Researcher: The target is a bacterial RNA 2',3'-cyclic phosphodiesterase: MRLFIAIDLPEDWKRLLAQPETSIGWLGRGVKWVDPHSTHLTLKFLGEVEEKMLPDIQAGMATACREVESFSMQLKGTGVFPNAKMPRVYWVGIDAPPNLMTLQARIEQEMETLGFEKEERAFKPHLTLARIKDPAGKQRMTEALLSYKIESGAVTVRETLLMRSHLSSEGARYEAMWRCPLGTPATS

The starting minibinder is: SRRRRRFRRILRALARYSPGLSDGELRFIARRYERRGGDINPNDLDDEQWEIVRDVIAALEAAE

Computed backbone of the complex, before any changes:
């Protein structure tokens, strides 16, 4: 099974993430815009995993999630990887308290004990909007993207998902295998 | 060994053409590309990963 650990996005965020293509996509060619309904905030890619490992993965997720209180996050601005002069990826940022970084780090730690290699690069929470094959001729679109104002209301993150990818000639389909709640504040 | 050098070359190419992918994703793609002798089943990858692999293959072939 092909698995990853993620935070799901609310439907109004998916609508917001669709707007940049409509507004600025006409400024250039050779850009592959991501379907927002396929978008998740990925915390850990697990790769190909044997079904017998599911109980251990779920237990590790529960350990990591239980120690992190639910938190609010919101969309925060736009960006380009690696840089505006050589654009490869257009993205939207995430503004969140330290809980998000702590959650990702704890998931990494628990998955490492199960044999999943740790990331060497720092976790940079973002949502991919588009990928660019050829950065030539993208200056106007990149400037428009970096000036594009995107704002959301705050969303409360209460759980993580164990996600499965079903890949076929018709594309990817995503299934939530299991939902792992975060810790709740002690008071009601 | 020659296999380890090829694997590292593939990883560097993937990282350059897709700076948004995680290390785990890069390793997954590179292992499948190497294991299949420089070929990848598109059904093993999502649309983003598949497009990145096509770009890497094109770049590696142009360098030869």
């Amino acid at each position: 099974m092909r698995l990853f650990i993620a935070i799901d996005l609310p439907e109004d965020w998916k609508r917001l993430l669709a707007q940049p293509e409509t507004s600025i996509g006409w400024l250039g060619r050779g850009v592959k815009w991501v379907d927002p309904h396929s978008t998740h905030l990925t915390l850990k890619f697990l790769g190909e995993v044997e079904e017998k490992m599911l109980p251990d993965i779920q237990a590790g997720m529960a350990t990591a999630c239980r120690e992190v209180e639910s938190f609010s996050m919101q969309l925060k601005g736009t960006g380009v990887f690696p840089n505006a002069k050589m654009p490869r990826v257009y993205w939207v940022g995430i503004d969140a308290p330290p809980n998000l970084m702590t959650l990702q780090a704890r998931i990494e730690q628990e998955m490492e004990t199960l044999g999943f290699e740790k990331e060497e690069r720092a976790f940079k929470p973002h949502l991919t909007l588009a990928r660019i094959k050829d950065p030539a001729g993208k200056q106007r679109m990149t400037e428009a993207l970096l000036s594009y104002k995107i704002e959301s209301g705050a969303v409360t993150v209460r759980e993580t998902l164990l996600m499965r990818s079903h890949l076929s000639s018709e594309g990817a389909r995503y299934e939530a295998m299991w939902r792992c709640p975060l810790g709740t504040p002690a008071t009601s | 060994s020659r296999r380890r050098r090829r694997f590292r070359r593939i990883l560097r190419a993937l990282a350059r053409y897709s700076p948004g992918l995680s290390d785990g994703e890069l390793r997954f793609i590179a292992r499948r590309y190497e294991r299949r002798g420089g070929d990848i089943n598109p059904n093993d990858l999502d649309d983003e990963q598949w497009e990145i692999v096509r770009d890497v293959i094109a770049a590696l072939e142009a360098a030869e």

Modeller: All structures and outcomes here are computed predictions, not measurements, and real binding may differ.

Researcher: In the first trial, is predicted binding impaired by Y17R, E25D, R27Y and E51K?

Modeller: Yes, impaired, and no reliable pose emerges. In the starting binder, Y17 rests against target R88 and E25 against target F45, while R27 forms a salt bridge with target E117, and E51 with target K32 and R131. Positive charges at 17 and 51 may repel those basic neighbours, and tyrosine cannot replace R27's charge. The starting design remains the baseline.

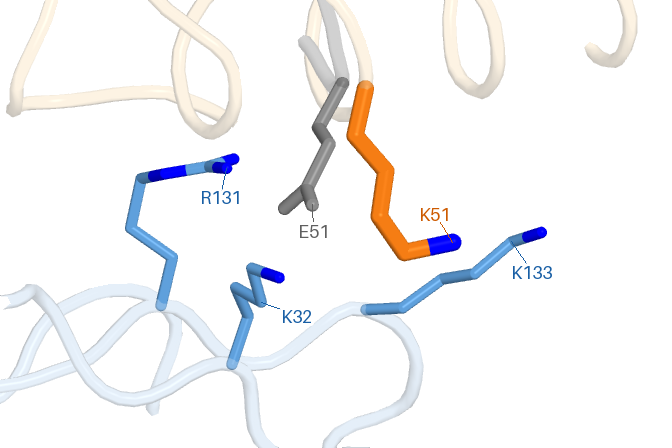
E51K overlaid on the starting pose near target K32, R131 and K133, with the old side chain gray, the new orange and target residues blue. Throughout, dashed lines are the polar contacts of just the one model drawn; the discussion ignores those that don't recur across predictions.

Researcher: What do Y17L, G24S, L26M and I52A do to the modelled strength of the complex?

Modeller: They strengthen it greatly in the prediction and become the baseline. In helix 2, S24 keeps glycine's backbone hydrogen bond to target E119, adds hydrogen bonds to target K44 and E119, and packs against target F45. L17 and A52 make less contact than their predecessors, and M26 still only grazes target R121. Serine's small hydroxyl side chain is a plausible contributor, but is not isolated.

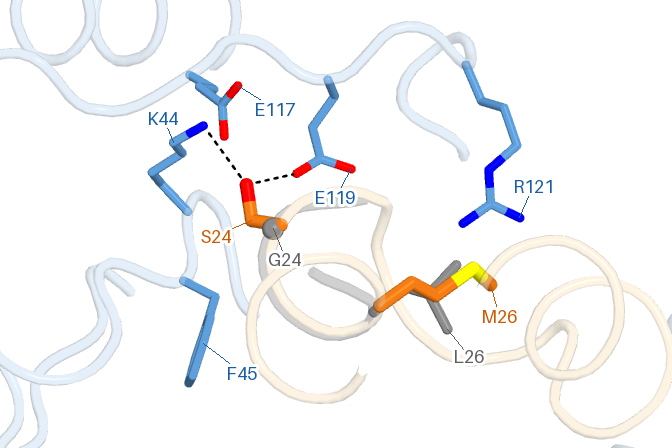
G24S and L26M with target K44, F45, E117, E119 and R121.

Researcher: Rate L21A, E25A, R32N and D47S as a modification to predicted binding.

Modeller: Very harmful, most likely, with no dependable pose, so the baseline stays. Loop residue L21 bonds through its backbone to target R121, and E25 lies against target F45; the other two have little or no contact. The alanines may remove packing or support for the loop.

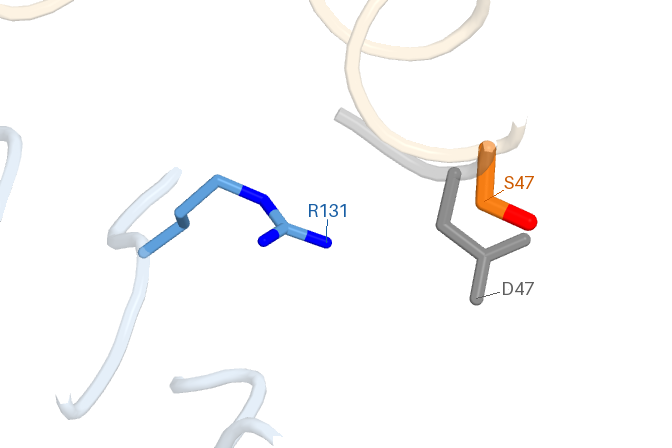
D47S overlaid on the baseline pose near target R131.

Researcher: What's the computed verdict on M26I, E48D, Q49L and E51D?

Modeller: Unfavorable: weaker predicted binding, so none is kept. In helix 3, D48 and D51 trade the glutamates' packing for salt bridges to target R131 and K32. L49 loses a faint contact, and binder D23 stops packing against target R121. New salt bridges evidently do not guarantee a gain.

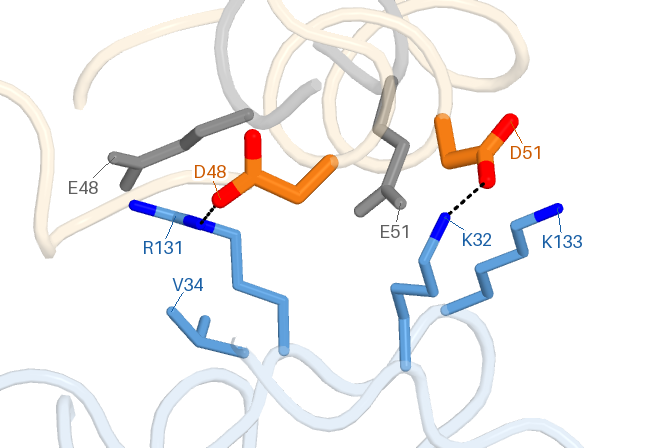
E48D and E51D with target K32, V34, R131 and K133.

Researcher: Is the variant with A13R, S24G, M26R and F28Y expected to bind more poorly than the baseline?

Modeller: Yes, it is a poorer binder in the model and is dropped. G24 gives up serine's side-chain contacts, R26 brings positive charge near target R121, and Y28 lacks phenylalanine's packing on target R2. Position 13 stays off the interface. Lost contacts and repulsion could both contribute.

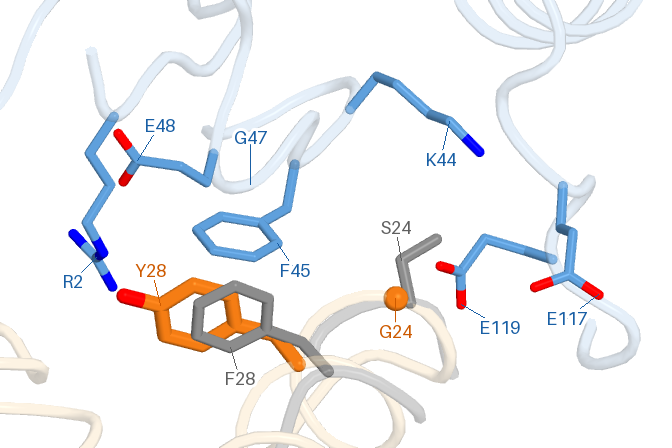
F28Y and S24G with target R2, K44, F45, G47, E48, E117 and E119.

Researcher: Does S22N leave predicted binding unchanged?

Modeller: No, it falls sharply, no trustworthy pose remains, and serine stays. S22, in the loop just before helix 2, only brushes target F45, E119 and R121, so its contacts hardly explain this. Asparagine may crowd the turn or disturb the start of the helix.

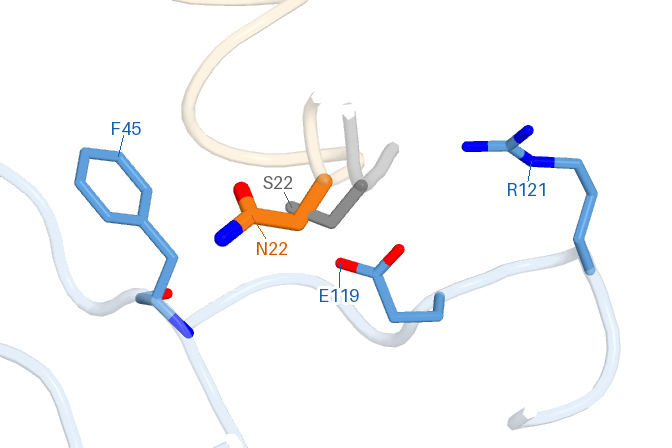
S22N overlaid on the baseline pose near target F45, E119 and R121.

Researcher: Is modelled binding impaired by E25Y and D44E?

Modeller: Yes, impaired, so the baseline holds. Y25 still lies against target F45, and loop residue E44 keeps the backbone bond to target R2. However, binder S24 loses its packing on target F45, and R27 its hydrogen bond to the target K118 backbone. The larger side chains may nudge helix 2.

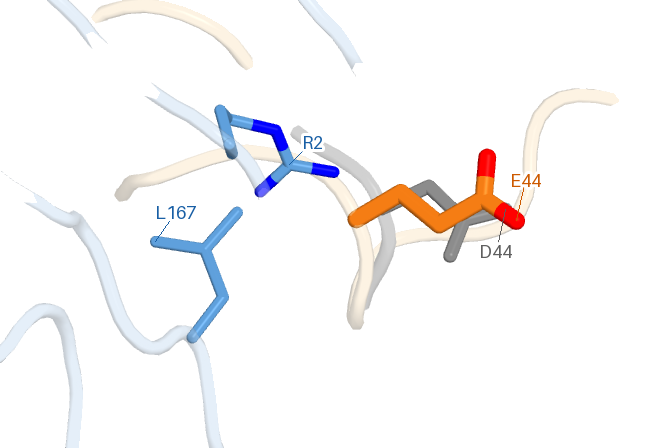
D44E with target R2 and L167.

Researcher: What does L45I do to the predicted strength of the complex?

Modeller: It weakens it in the model, and leucine is retained. This loop leucine grazes target R2 and L167, whereas isoleucine makes no lasting contact. Binder D23, R27 and R31 also lose contacts, suggesting that branching nearer the backbone alters how the whole binder sits.

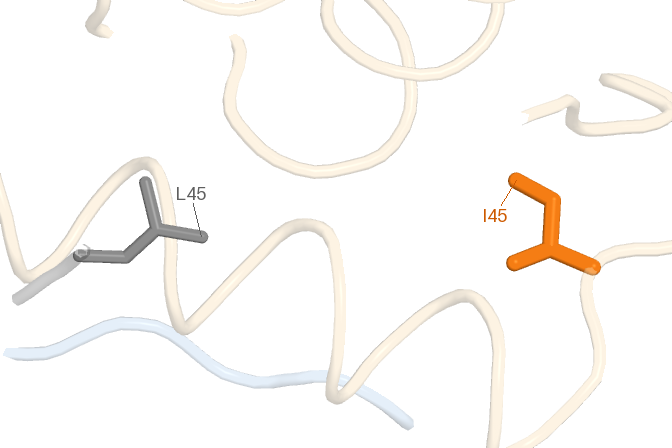
L45I, with the baseline binder overlaid on the variant's pose.

Researcher: Rate G20D and F28Y for expected binding.

Modeller: Beneficial, most likely, and both enter the baseline. Loop residue G20 only skims target F81 and V89. D20 packs against target V89, hydrogen-bonds to target T128 and forms a salt bridge with target R131, a good match for a carboxylate. Y28 keeps the ring's packing on target R2, F45 and G47. The contacts point toward D20, though the pair is not separated.

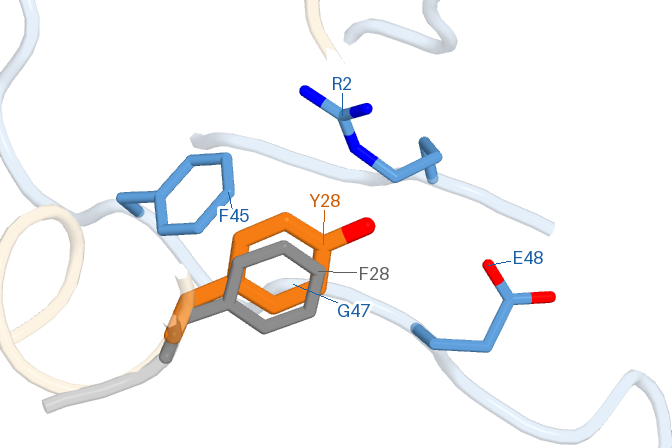
F28Y with target R2, F45, G47 and E48.

Researcher: What's the computed verdict on L17I and D23K?

Modeller: Unfavorable: weaker predicted binding, so both are discarded. I17, like leucine, scarcely reaches target R88. D23 has a salt bridge to target R121 and hydrogen bonds to the backbone of target E120 and R121. Lysine swaps these for a salt bridge to target E120. Despite the nearby target glutamates, aspartate's network appears more valuable.

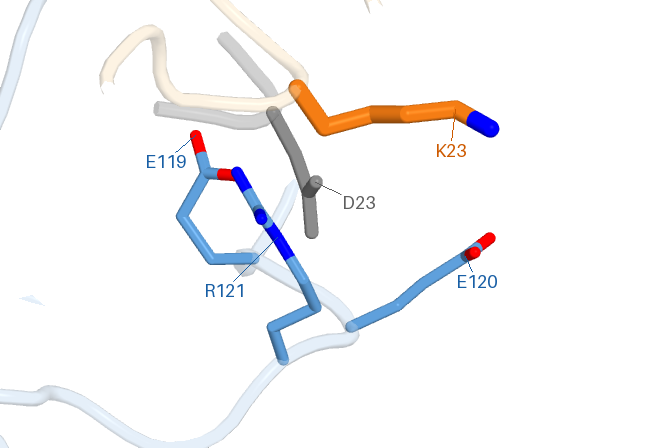
D23K with target E119, E120 and R121.

Researcher: Is the variant with R16G, D20T, E25L and L45Q expected to be a poorer binder?

Modeller: Yes, far poorer in the prediction, with no credible pose, so the baseline stands. Threonine cannot reproduce D20's salt bridge to target R131, and glycine may loosen helix 1. E25's packing on target F45 and the sensitive L45 are also altered, so the cause is uncertain.

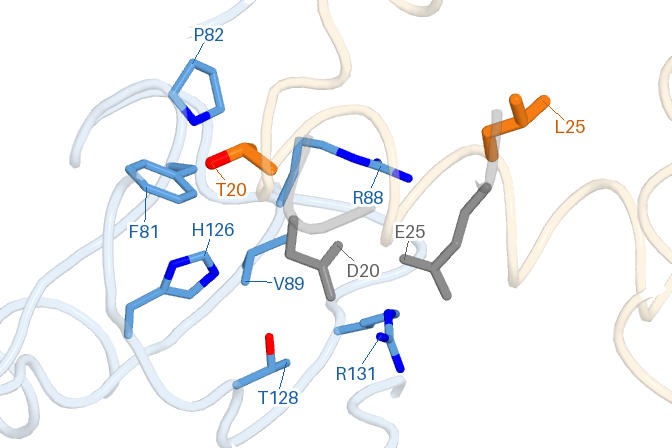
D20T and E25L overlaid on the baseline pose, with target F81, P82, R88, V89, H126, T128 and R131.

Researcher: Do R27S and E51K leave predicted binding unchanged?

Modeller: No, it drops steeply, and neither is kept. Both positions lose steady contact. Serine lacks the reach and charge for R27's bonds to target E117 and K118, while lysine is probably repelled by target K32, against which E51 packs.

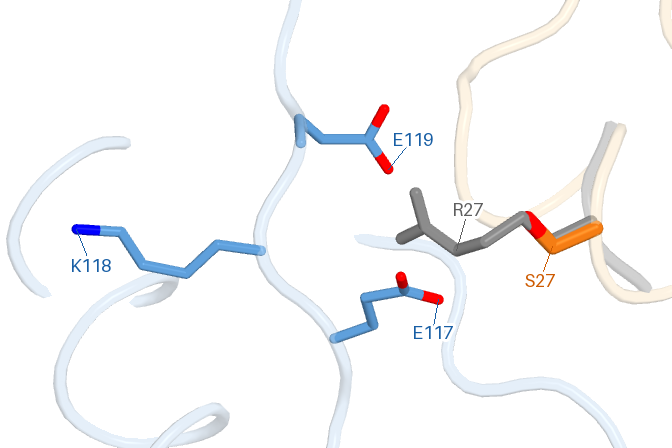
R27S with target E117, K118 and E119.

Researcher: Is modelled binding impaired by P42R?

Modeller: Not at all; it is predicted to be enhanced, and R42 joins the baseline. The loop proline has no steady contact, and arginine only brushes target S168 and G171. That explains little, although removing proline's rigid ring might let the loop settle better.

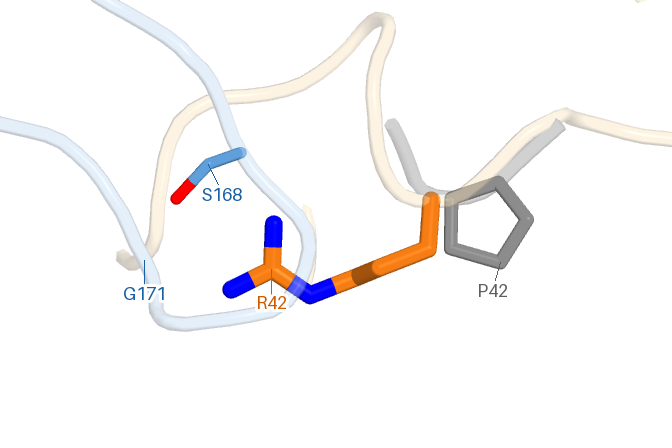
P42R with target S168 and G171.

Researcher: What do R31L, R32F, N43Q and E51Q do to the computed strength of the complex?

Modeller: They weaken it greatly in the model and are dropped. L31 loses arginine's salt bridge to target E117, and F32 makes no steady contact. Q43 exchanges a hydrogen bond to the target S169 backbone for packing on target S168, and Q51 leaves target K32. These lost polar and charged contacts probably add up.

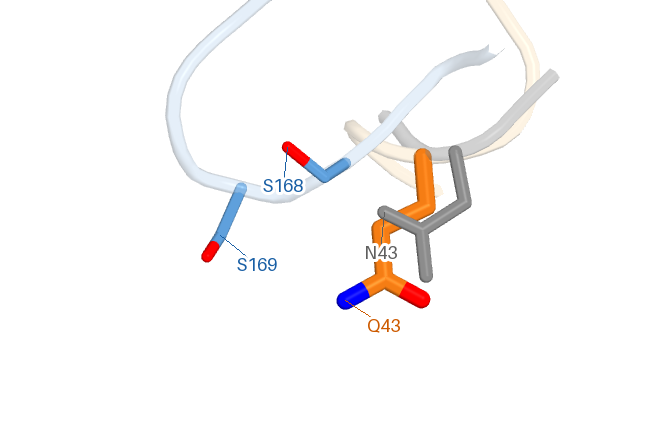
N43Q with target S168 and S169.

Researcher: Rate E51D alone for predicted binding.

Modeller: Neutral, most likely, so E51 stays. Aspartate still packs against target K32, although binder E48 loses its salt bridge to target R131. Either acid seems acceptable here, which suggests that the earlier loss with E51D involved its companion replacements.

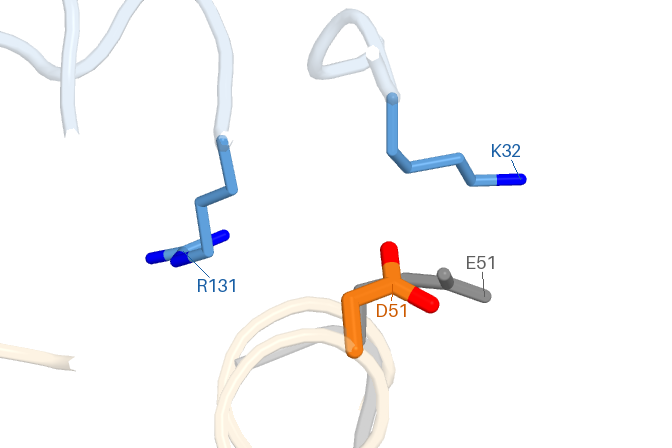
E51D with target K32 and R131.

Researcher: What's the computed verdict on R27E, Y28K, D46A and A52L?

Modeller: Strongly unfavorable: much weaker predicted binding and no reliable pose, so none is kept. E27 would face target E117 with like charge, K28 removes the ring lying on target R2, F45 and G47, and A46 cannot keep aspartate's salt bridge to target R2. Leucine also adds bulk where A52 now meets target R131. Any could contribute.

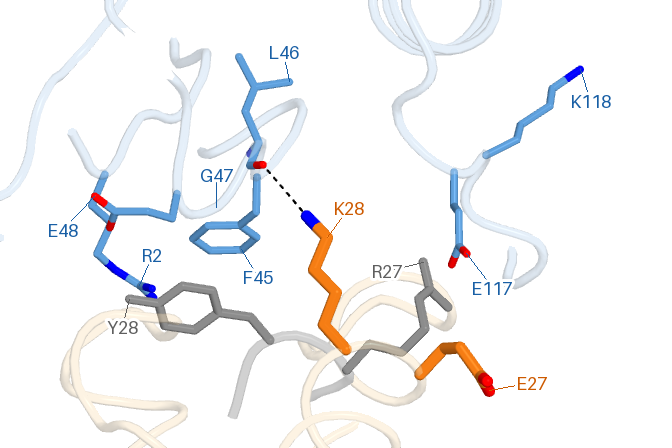
R27E and Y28K overlaid on the baseline pose, with target R2, F45, L46, G47, E48, E117 and K118.

Researcher: Which design is best overall?

Modeller: The one carrying Y17L, G20D, G24S, L26M, F28Y, P42R and I52A, with a confident modelled interface and far better predicted binding than the start: SRRRRRFRRILRALARLSPDLSDSEMRYIARRYERRGGDINRNDLDDEQWEAVRDVIAALEAAE

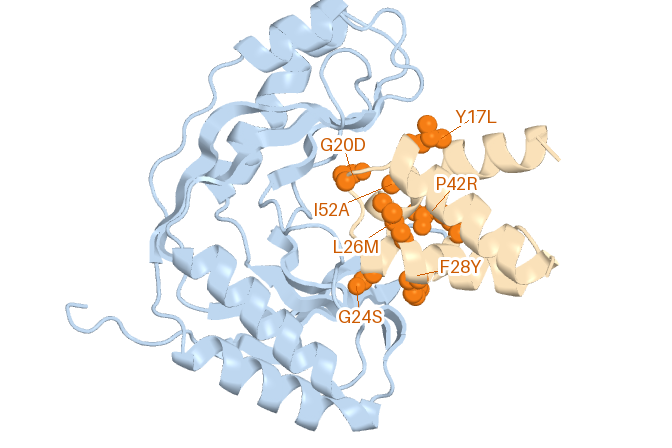
The final complex, with the target pale blue, the binder pale orange and side chains that differ from the start as orange spheres.

Researcher: What does this target want from a binder?

Modeller: The predictions favor a closely fitted loop and helix 2. P19 packs on target F81, R88 and V89, aspartates at 20 and 23 pair with target R131 and R121, and serine at 24 bonds to target K44 and E119. E25 and an aromatic ring at 28 cover target F45, while arginines at 27 and 31 meet target E117. Further along, acids at 46, 48 and 51 face target R2, R131 and K32.

The predictions also favor serine at 22, arginine over proline at 42 and leucine at 45, each supported by a single replacement despite little direct contact. The other preferences are less certain, resting on contacts and grouped replacements. They argue against positive charge at 23 or 51, removing either arginine facing target E117, or giving up the ring at 28.